# Side-chain changes in a nanobody against a PaaX family regulator

The target was a PaaX family transcriptional regulator from Mycobacteriaceae: MTARARVRGIELRYLLTLYVYRFGVTTVSELVQMLDRKGFDTDGRASKAVSDALRWEVRRGRLHRVDRGRYGPGERLPRGTEHRMLRREQALLSLVAGHIDAWS

The starting binder was this nanobody (VHH): EVQLVESGGGLVQPGGSLTLSCAASGFTFSDYRMAWYRQAPGKKRELVAAITLTGLEEYMDSVKGRFTISRDNAKNSVYLQMNSLRAEDTAVYYCARGRGGIRGVDSWGQGTLVTVSS

Predicted starting complex, target first:
């Protein structure tokens, strides 16, 4: 039995944003697959939850939309924001048993 | 249109050095992870080295300590410095633009041949 955790709001947004800053331009589909691989569920349909979170991050300038369904890093993250994101990511990863590799 | 153009391949003796270059165009270079892959005759294409947006480097085990990947965002270029070359390094080397994770690739160059031979 694999532990899973539900993510929403700021937690979902931070997971997505950190992934894009680490790996560069990616797609909604790849982000949905990443969440599933790491043991995270979303409220409602995953592609909609991810798309909504990405639009929020674009509005805040943390990500930018390259073209339909493709998102890349926006402006550099303020240091305090990056630190908060990393702490929340670490906490979320600890909830999903047997999966601690943030780079997978 | 996305273009990745490799150069710098050639014939070199064992123990020699060679620098590969990849000139990128048609996209915002600094937004993408970049990588070098290689394919020897009769073998599958394999990851040689990758470099993230922030300059973190990853290498296959057999090239660690001998090869160095680097990028210059101002010149839209990625490089592979190859030292202490061995016969088994003989292959066509491909520049690749990453897509998501460590393994994703969405664009390839045409390749440049490196031959390590006496």
């Amino acid at each position: 039995m694999t532990a899973r955790a539900r993510v929403r709001g700021i937690e979902l947004r931070y997971l997505l944003t950190l992934y894009v800053y680490r790996f560069g331009v990616t797609t909604v589909s790849e982000l949905v697959q990443m969440l599933d691989r790491k043991g995270f569920d979303t409220d409602g349909r995953a592609s909609k939850a991810v798309s909504d979170a990405l639009r929020w991050e674009v509005r805040r300038g943390r990500l930018h939309r390259v073209d339909r369904g493709r998102y890349g890093p926006g402006e550099r993250l303020p240091r305090g924001t990056e630190h908060r994101m990393l702490r929340r990511e670490q906490a979320l990863l600890s909830l999903v048993a047997g999966h601690i590799d943030a780079w997978s | 249109e996305v273009q990745l153009v490799e150069s710098g391949g050639g014939l070199v003796q064992p123990g020699g050095s060679l620098t590969l270059s990849c000139a990128a165009s048609g996209f915002t270079f600094s937004d993408y992870r970049m990588a070098w892959y290689r394919q020897a005759p009769g073998k599958k294409r394999e990851l040689v080295a990758a470099i993230t947006l922030t300059g973190l480097e990853e290498y296959m085990d057999s090239v660690k300590g001998r090869f160095t990947i680097s990028r210059d965002n101002a010149k839209n270029s990625v490089y592979l410095q190859m030292n202490s070359l061995r016969a088994e390094d003989t292959a066509v080397y491909y520049c690749a633009r990453g897509r998501g994770g460590i393994r994703g690739v969405d664009s390839w160059g045409q390749g440049t041949l490196v031959t390590v031979s006496s």

Numbering is sequential along each chain, with no antibody scheme applied. The structures and the direction of every change in binding were computed, and none of it was checked by experiment.

The site centered on the end of a target helix (Y19 to F23) and the loop after it (G24 to T27), with target E30, R70 and P73 nearby. In the starting model, binder D31 and G100 made backbone hydrogen bonds with target V25, binder L53 lay against target F23, G24 and P73, and binder D106 formed a salt bridge with target R70. Each mutant was built on and compared with the template, meaning the best design up to that point.

## 1. T52W

T52W, in CDR2, ranked far worse than the starting design. The threonine had only grazed target R22, and with tryptophan there the nanobody could not be placed reliably on the target. A light contact need not mean spare room, and the indole was probably too large for the space.

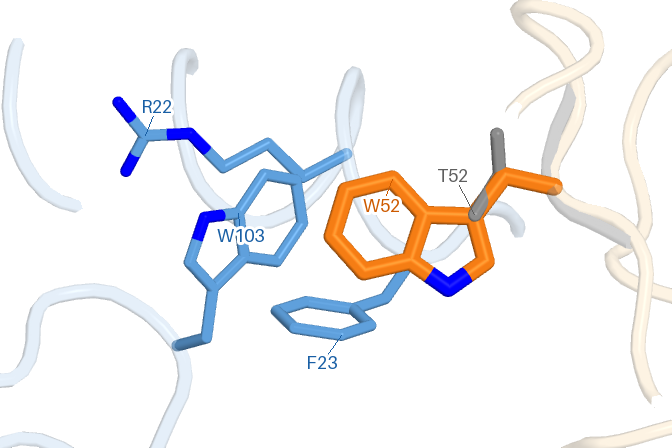
T52W laid onto the template's pose near target R22, F23 and W103, with the old side chain gray, the new one orange and target residues blue. Throughout, dashed lines are the polar contacts of just the one model drawn; the description keeps to bonds found in a majority of the models.

## 2. R99I

The CDR3 mutation R99I was computed to be strongly favorable and gave the new template. Arginine had formed a salt bridge with target E30, whereas isoleucine rested against target T27 and R70. Binder Y32 also lost its hydrogen bond to target R70. Exposed polar pairs compete with water, so a compact hydrophobic side chain against the nonpolar parts of threonine and arginine may have been worth more than the lost bonds.

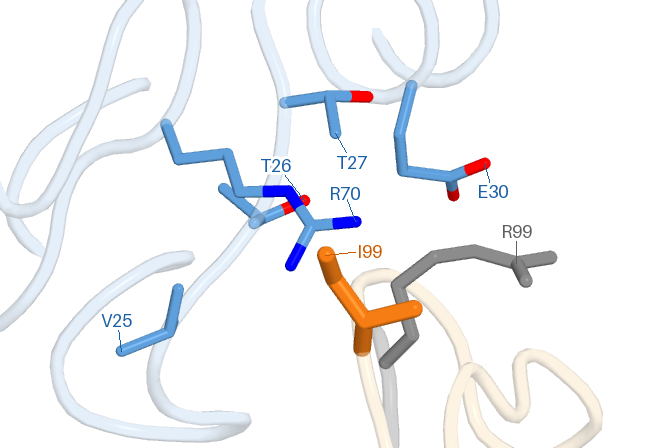
R99I beside target T27, E30 and R70.

## 3. G100Y

G100Y, the next position along CDR3, ranked far worse and was dropped. Glycine had hydrogen-bonded to target V25, backbone to backbone, and the mutant had no dependable binding geometry. Such a close approach of the main chains likely leaves little room for a ring, and the loop may also need backbone angles that favor glycine.

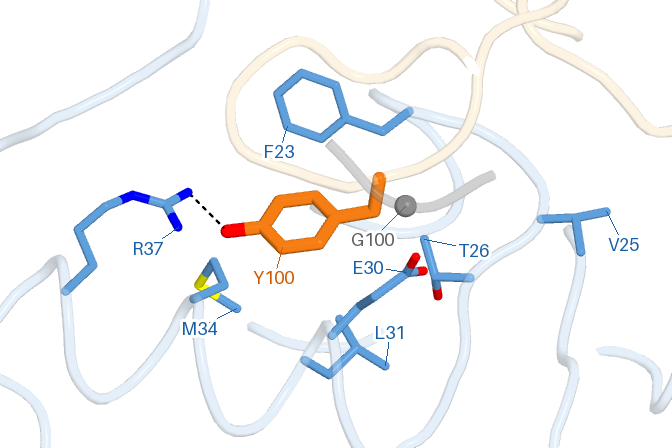
G100Y with target F23, V25, T26 and E30.

## 4. R33L

R33L, in CDR1, ranked better and joined R99I in the template. Arginine had touched target F23 and hydrogen-bonded to its backbone, and leucine kept the contact without the bond. Elsewhere, binder T52 gained contact with target F23, and binder R103 settled against target R37 despite their like charges. Leucine plausibly suits the phenyl ring because it covers it without taking a charge out of water, although the neighboring shifts may have contributed.

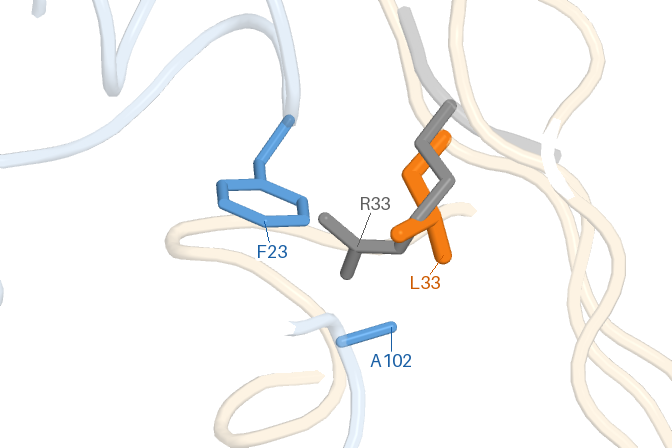
R33L next to target F23 and A102.

## 5. I99H

Changing CDR3 by I99H was computed to be strongly unfavorable, so isoleucine stayed. In the current template it nestled among target V25, T26, T27 and R70. Histidine exchanged all of that for a hydrogen bond to target E30. As with the original arginine, a polar link to that glutamate seemed a poor substitute for a snug fit against the loop.

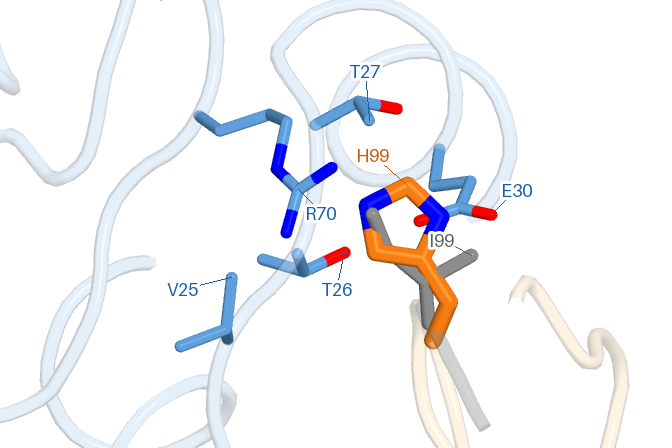
I99H among target V25, T26, T27, E30 and R70.

## 6. T52Y

The CDR2 mutant T52Y ranked far worse than the template. Tyrosine preserved threonine's contact with target F23 and also reached target W103, but neighboring binder L53 lost its hold on F23. Together with the tryptophan result, this suggests that a large ring at position 52 disturbs the seating of CDR2, even when it makes new contacts of its own.

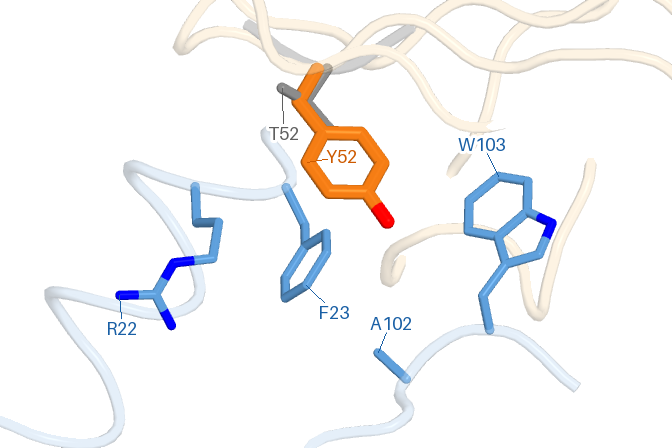
T52Y with target R22, F23 and W103.

## 7. E58D

E58D, also in CDR2, left the ranking about unchanged and was not kept. Both acids touched target W103, while binder L53 lost contact with target P73 in the mutant. Shortening the side chain by a methylene while keeping its charge apparently mattered little here.

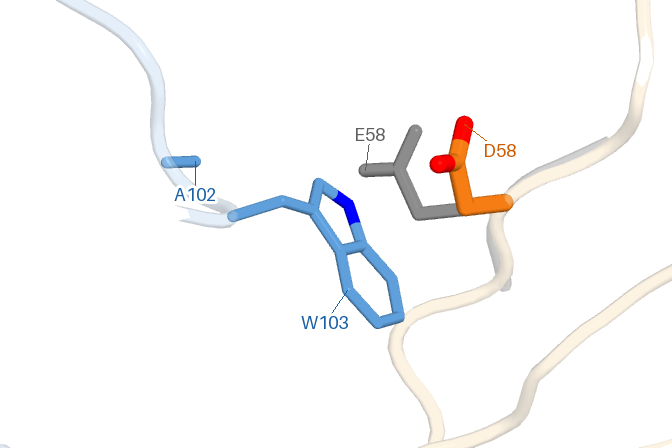
E58D near target A102 and W103.

## 8. Y32M

In CDR1, Y32M was computed to be highly unfavorable. Tyrosine had leaned on target V25, and the methionine mutant gave no trustworthy model of the complex. Methionine is hydrophobic but flexible, and it may have been unable to replace the flat, rigid surface of the ring.

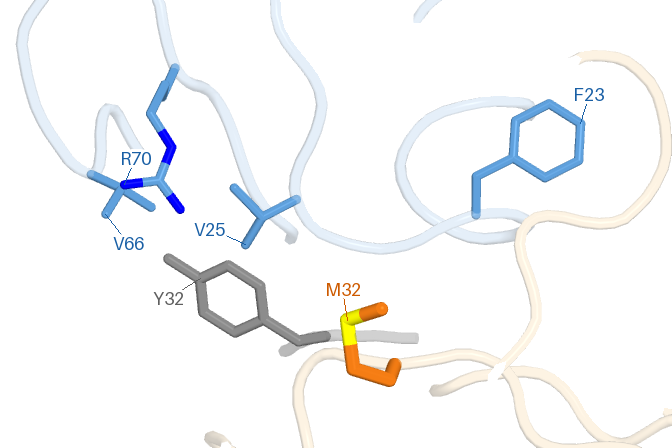
Y32M with target F23, V25, V66 and R70.

## 9. I99K

I99K ranked worse, and the template was retained. Isoleucine's contacts with target V25, T26, T27 and R70 gave way to a backbone hydrogen bond with target T26. Binder G101 gained a backbone hydrogen bond to target Y19, and binder L53 lost touch with target P73. Once more, added hydrogen bonds did not appear to repay the loss of nonpolar contact at this CDR3 position.

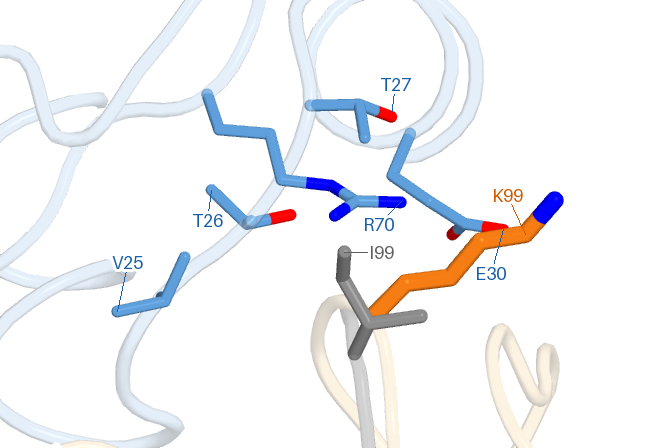
I99K alongside target V25, T26, T27 and R70.

## 10. D31F

The CDR1 mutation D31F was computed to be roughly neutral and was not carried forward. Phenylalanine retained the backbone hydrogen bond with target V25 and the contact with target P73, and it extended to target H64. Binder L53 meanwhile lost its contact with P73. The gain and loss may have offset each other, or the side chain may simply matter less here than the backbone.

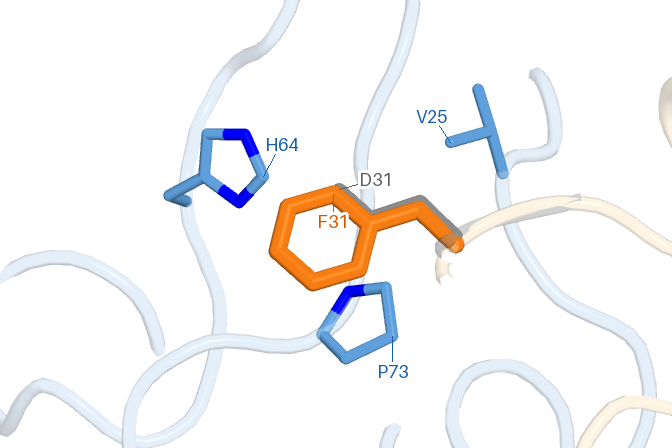
D31F with target V25, H64 and P73.

## 11. R97G

R97G, at the start of CDR3, ranked far worse. Arginine had sat close to target R70, a pairing of like charges that looks repulsive, yet without it no convincing bound arrangement emerged. That contact does not explain the result. The arginine might support the shape of CDR3, or glycine might make the base of the loop too flexible.

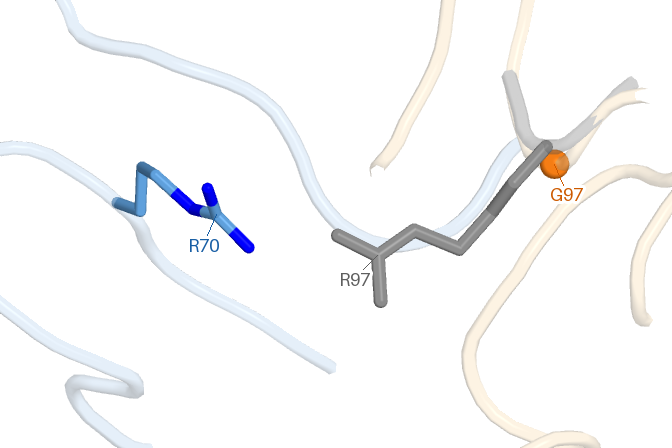
R97G laid onto the template's pose, with target R70.

## 12. I102W

With I102W in CDR3, the nanobody ranked about level with the template, which stayed as it was. Isoleucine and tryptophan each lay against target W103. The larger ring found no new partner, so isoleucine probably already supplied what this hydrophobic contact could use.

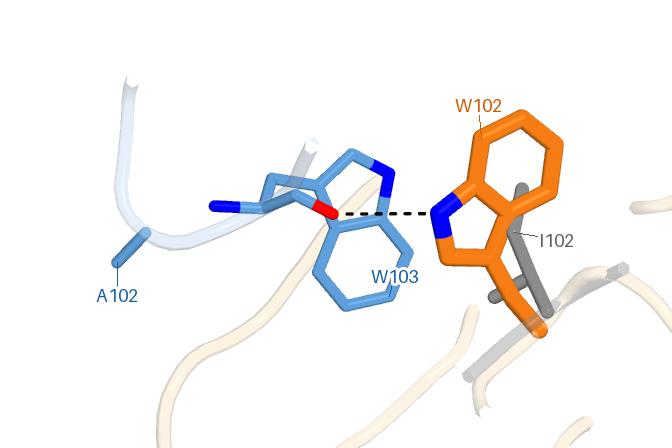
Binder I102W beside target A102 and W103.

## 13. L56S

L56S, in CDR2, was computed to be favorable and entered the template alongside R33L+R99I. Neither leucine nor serine made a lasting contact with the target, but nearby binder L53 gained one with target R22. The benefit was presumably indirect, with a small polar residue perhaps letting CDR2 settle more closely against the end of the helix.

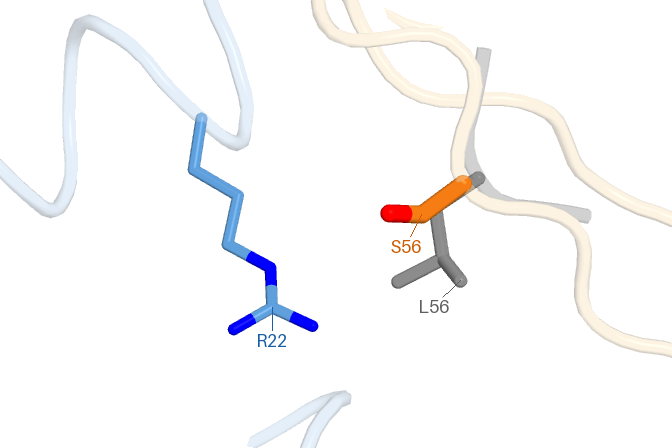
L56S with target R22.

## 14. D106L

D106L, near the end of CDR3, ranked far worse. Aspartate had formed the salt bridge with target R70, and the leucine mutant could not be positioned with any certainty. Leucine cannot pair with that charge. The aspartate may also have balanced binder R97, making its closeness to target R70 tolerable.

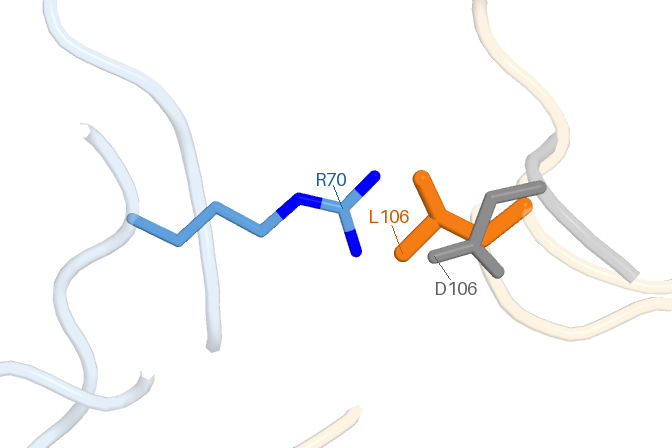
D106L laid onto the template's pose, next to target R70.

## 15. Y32L

The computed effect of Y32L was strongly unfavorable. Where the CDR1 tyrosine had rested on target V25, leucine left the binding mode unresolved. Leucine is ordinarily a good partner for valine, so this result, like the methionine one, suggests that hydrophobicity alone was not enough.

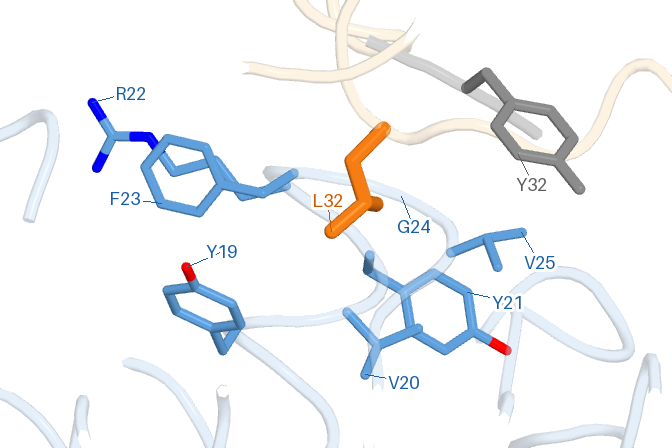
Y32L with the target stretch from Y19 to V25.

## 16. D31T

D31T ranked worse and was set aside. Like aspartate, threonine made the backbone hydrogen bond with target V25 and touched target P73, and binder R103 gained a contact with target E30. Nothing in these contacts accounts for the drop.

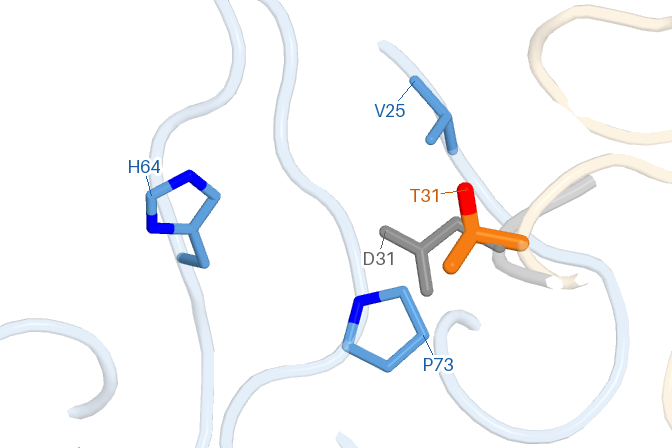
D31T near target V25, H64 and P73.

## 17. D31I

D31I made no appreciable difference to the ranking and was not adopted. Isoleucine kept the backbone bond with target V25 and the contact with target P73, and it added nonpolar contact with V25. Binder L53 lost its contact with target R22. Isoleucine branches at the beta carbon just as threonine does, so branching alone is unlikely to explain the D31T result.

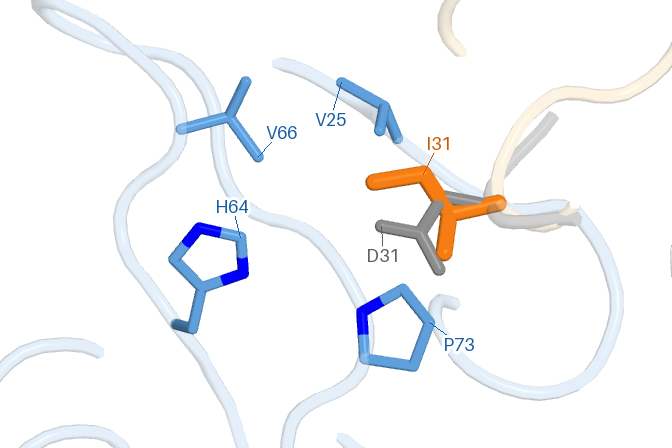
D31I among target V25, H64, V66 and P73.

## 18. Y32V

The Y32V mutant ranked far worse than the template. Tyrosine had covered target V25, and with valine the model failed to settle on a credible complex. Methionine, leucine and valine all fared alike, which points to a need for tyrosine's size, ring or hydroxyl, although these mutants cannot separate those features.

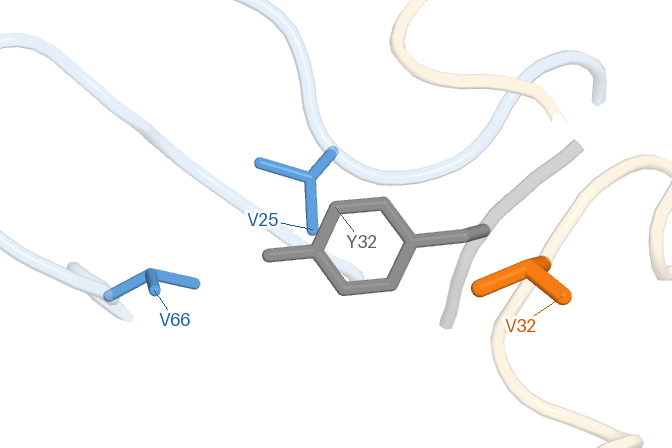
Y32V with target V25 and V66.

## 19. D31S

D31S was computed to be about neutral, so aspartate remained. Serine preserved the backbone hydrogen bond with target V25 and the contact with target P73. Binder R103 moved off target R37, losing both a contact and a like-charge pairing. The result fits a position that works mainly through its main chain and does not require a negative charge.

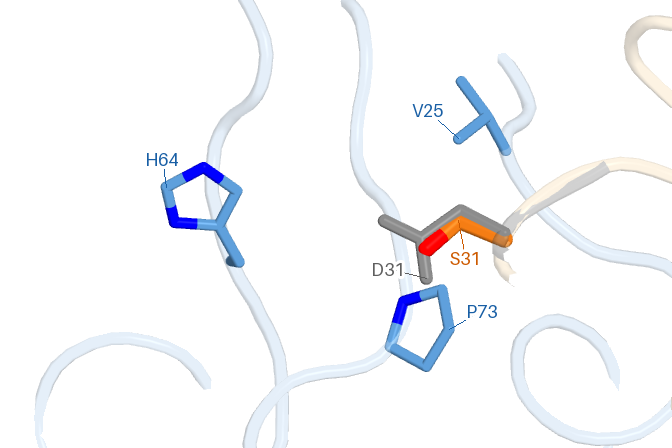
D31S beside target V25, H64 and P73.

## The best design and what the target wants

The best design of the series carried R33L+L56S+R99I. It ranked far better than the start, and its interface was predicted with confidence.

Its sequence was: EVQLVESGGGLVQPGGSLTLSCAASGFTFSDYLMAWYRQAPGKKRELVAAITLTGSEEYMDSVKGRFTISRDNAKNSVYLQMNSLRAEDTAVYYCARGIGGIRGVDSWGQGTLVTVSS

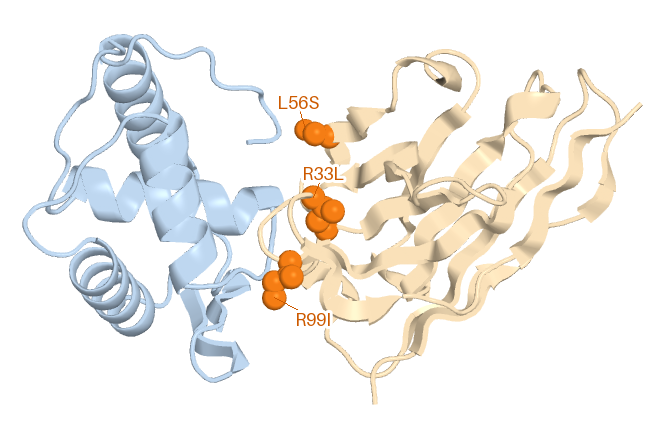
The whole final complex, with the target pale blue, the binder pale orange and the side chains that differ from the start as orange spheres.

The predictions favored a binder that held target V25 through backbone hydrogen bonds from positions 31 and 100 and surrounded them with close nonpolar contacts. Binder position 100 did far better as glycine than as tyrosine. Position 31 accepted aspartate, serine, isoleucine or phenylalanine, though threonine ranked worse. The preferred binder side chains were tyrosine at 32 against target V25, leucine at 33 against target F23, and isoleucine at 99 against target V25, T27 and R70.

In CDR2, the models favored small residues, threonine at 52 and serine at 56, around binder L53, which spread over target Y21 to G24 and P73. Binder D106, paired with target R70, was worth keeping, and so was binder R97 despite its charge. Binder positions 58 and 102, both facing target W103, tolerated the substitutions tried without gaining from them.

The predictions argued against bulky rings at binder positions 52 and 100, aliphatic replacements for Y32, polar or charged residues at 99, glycine at 97, and loss of the acid at 106.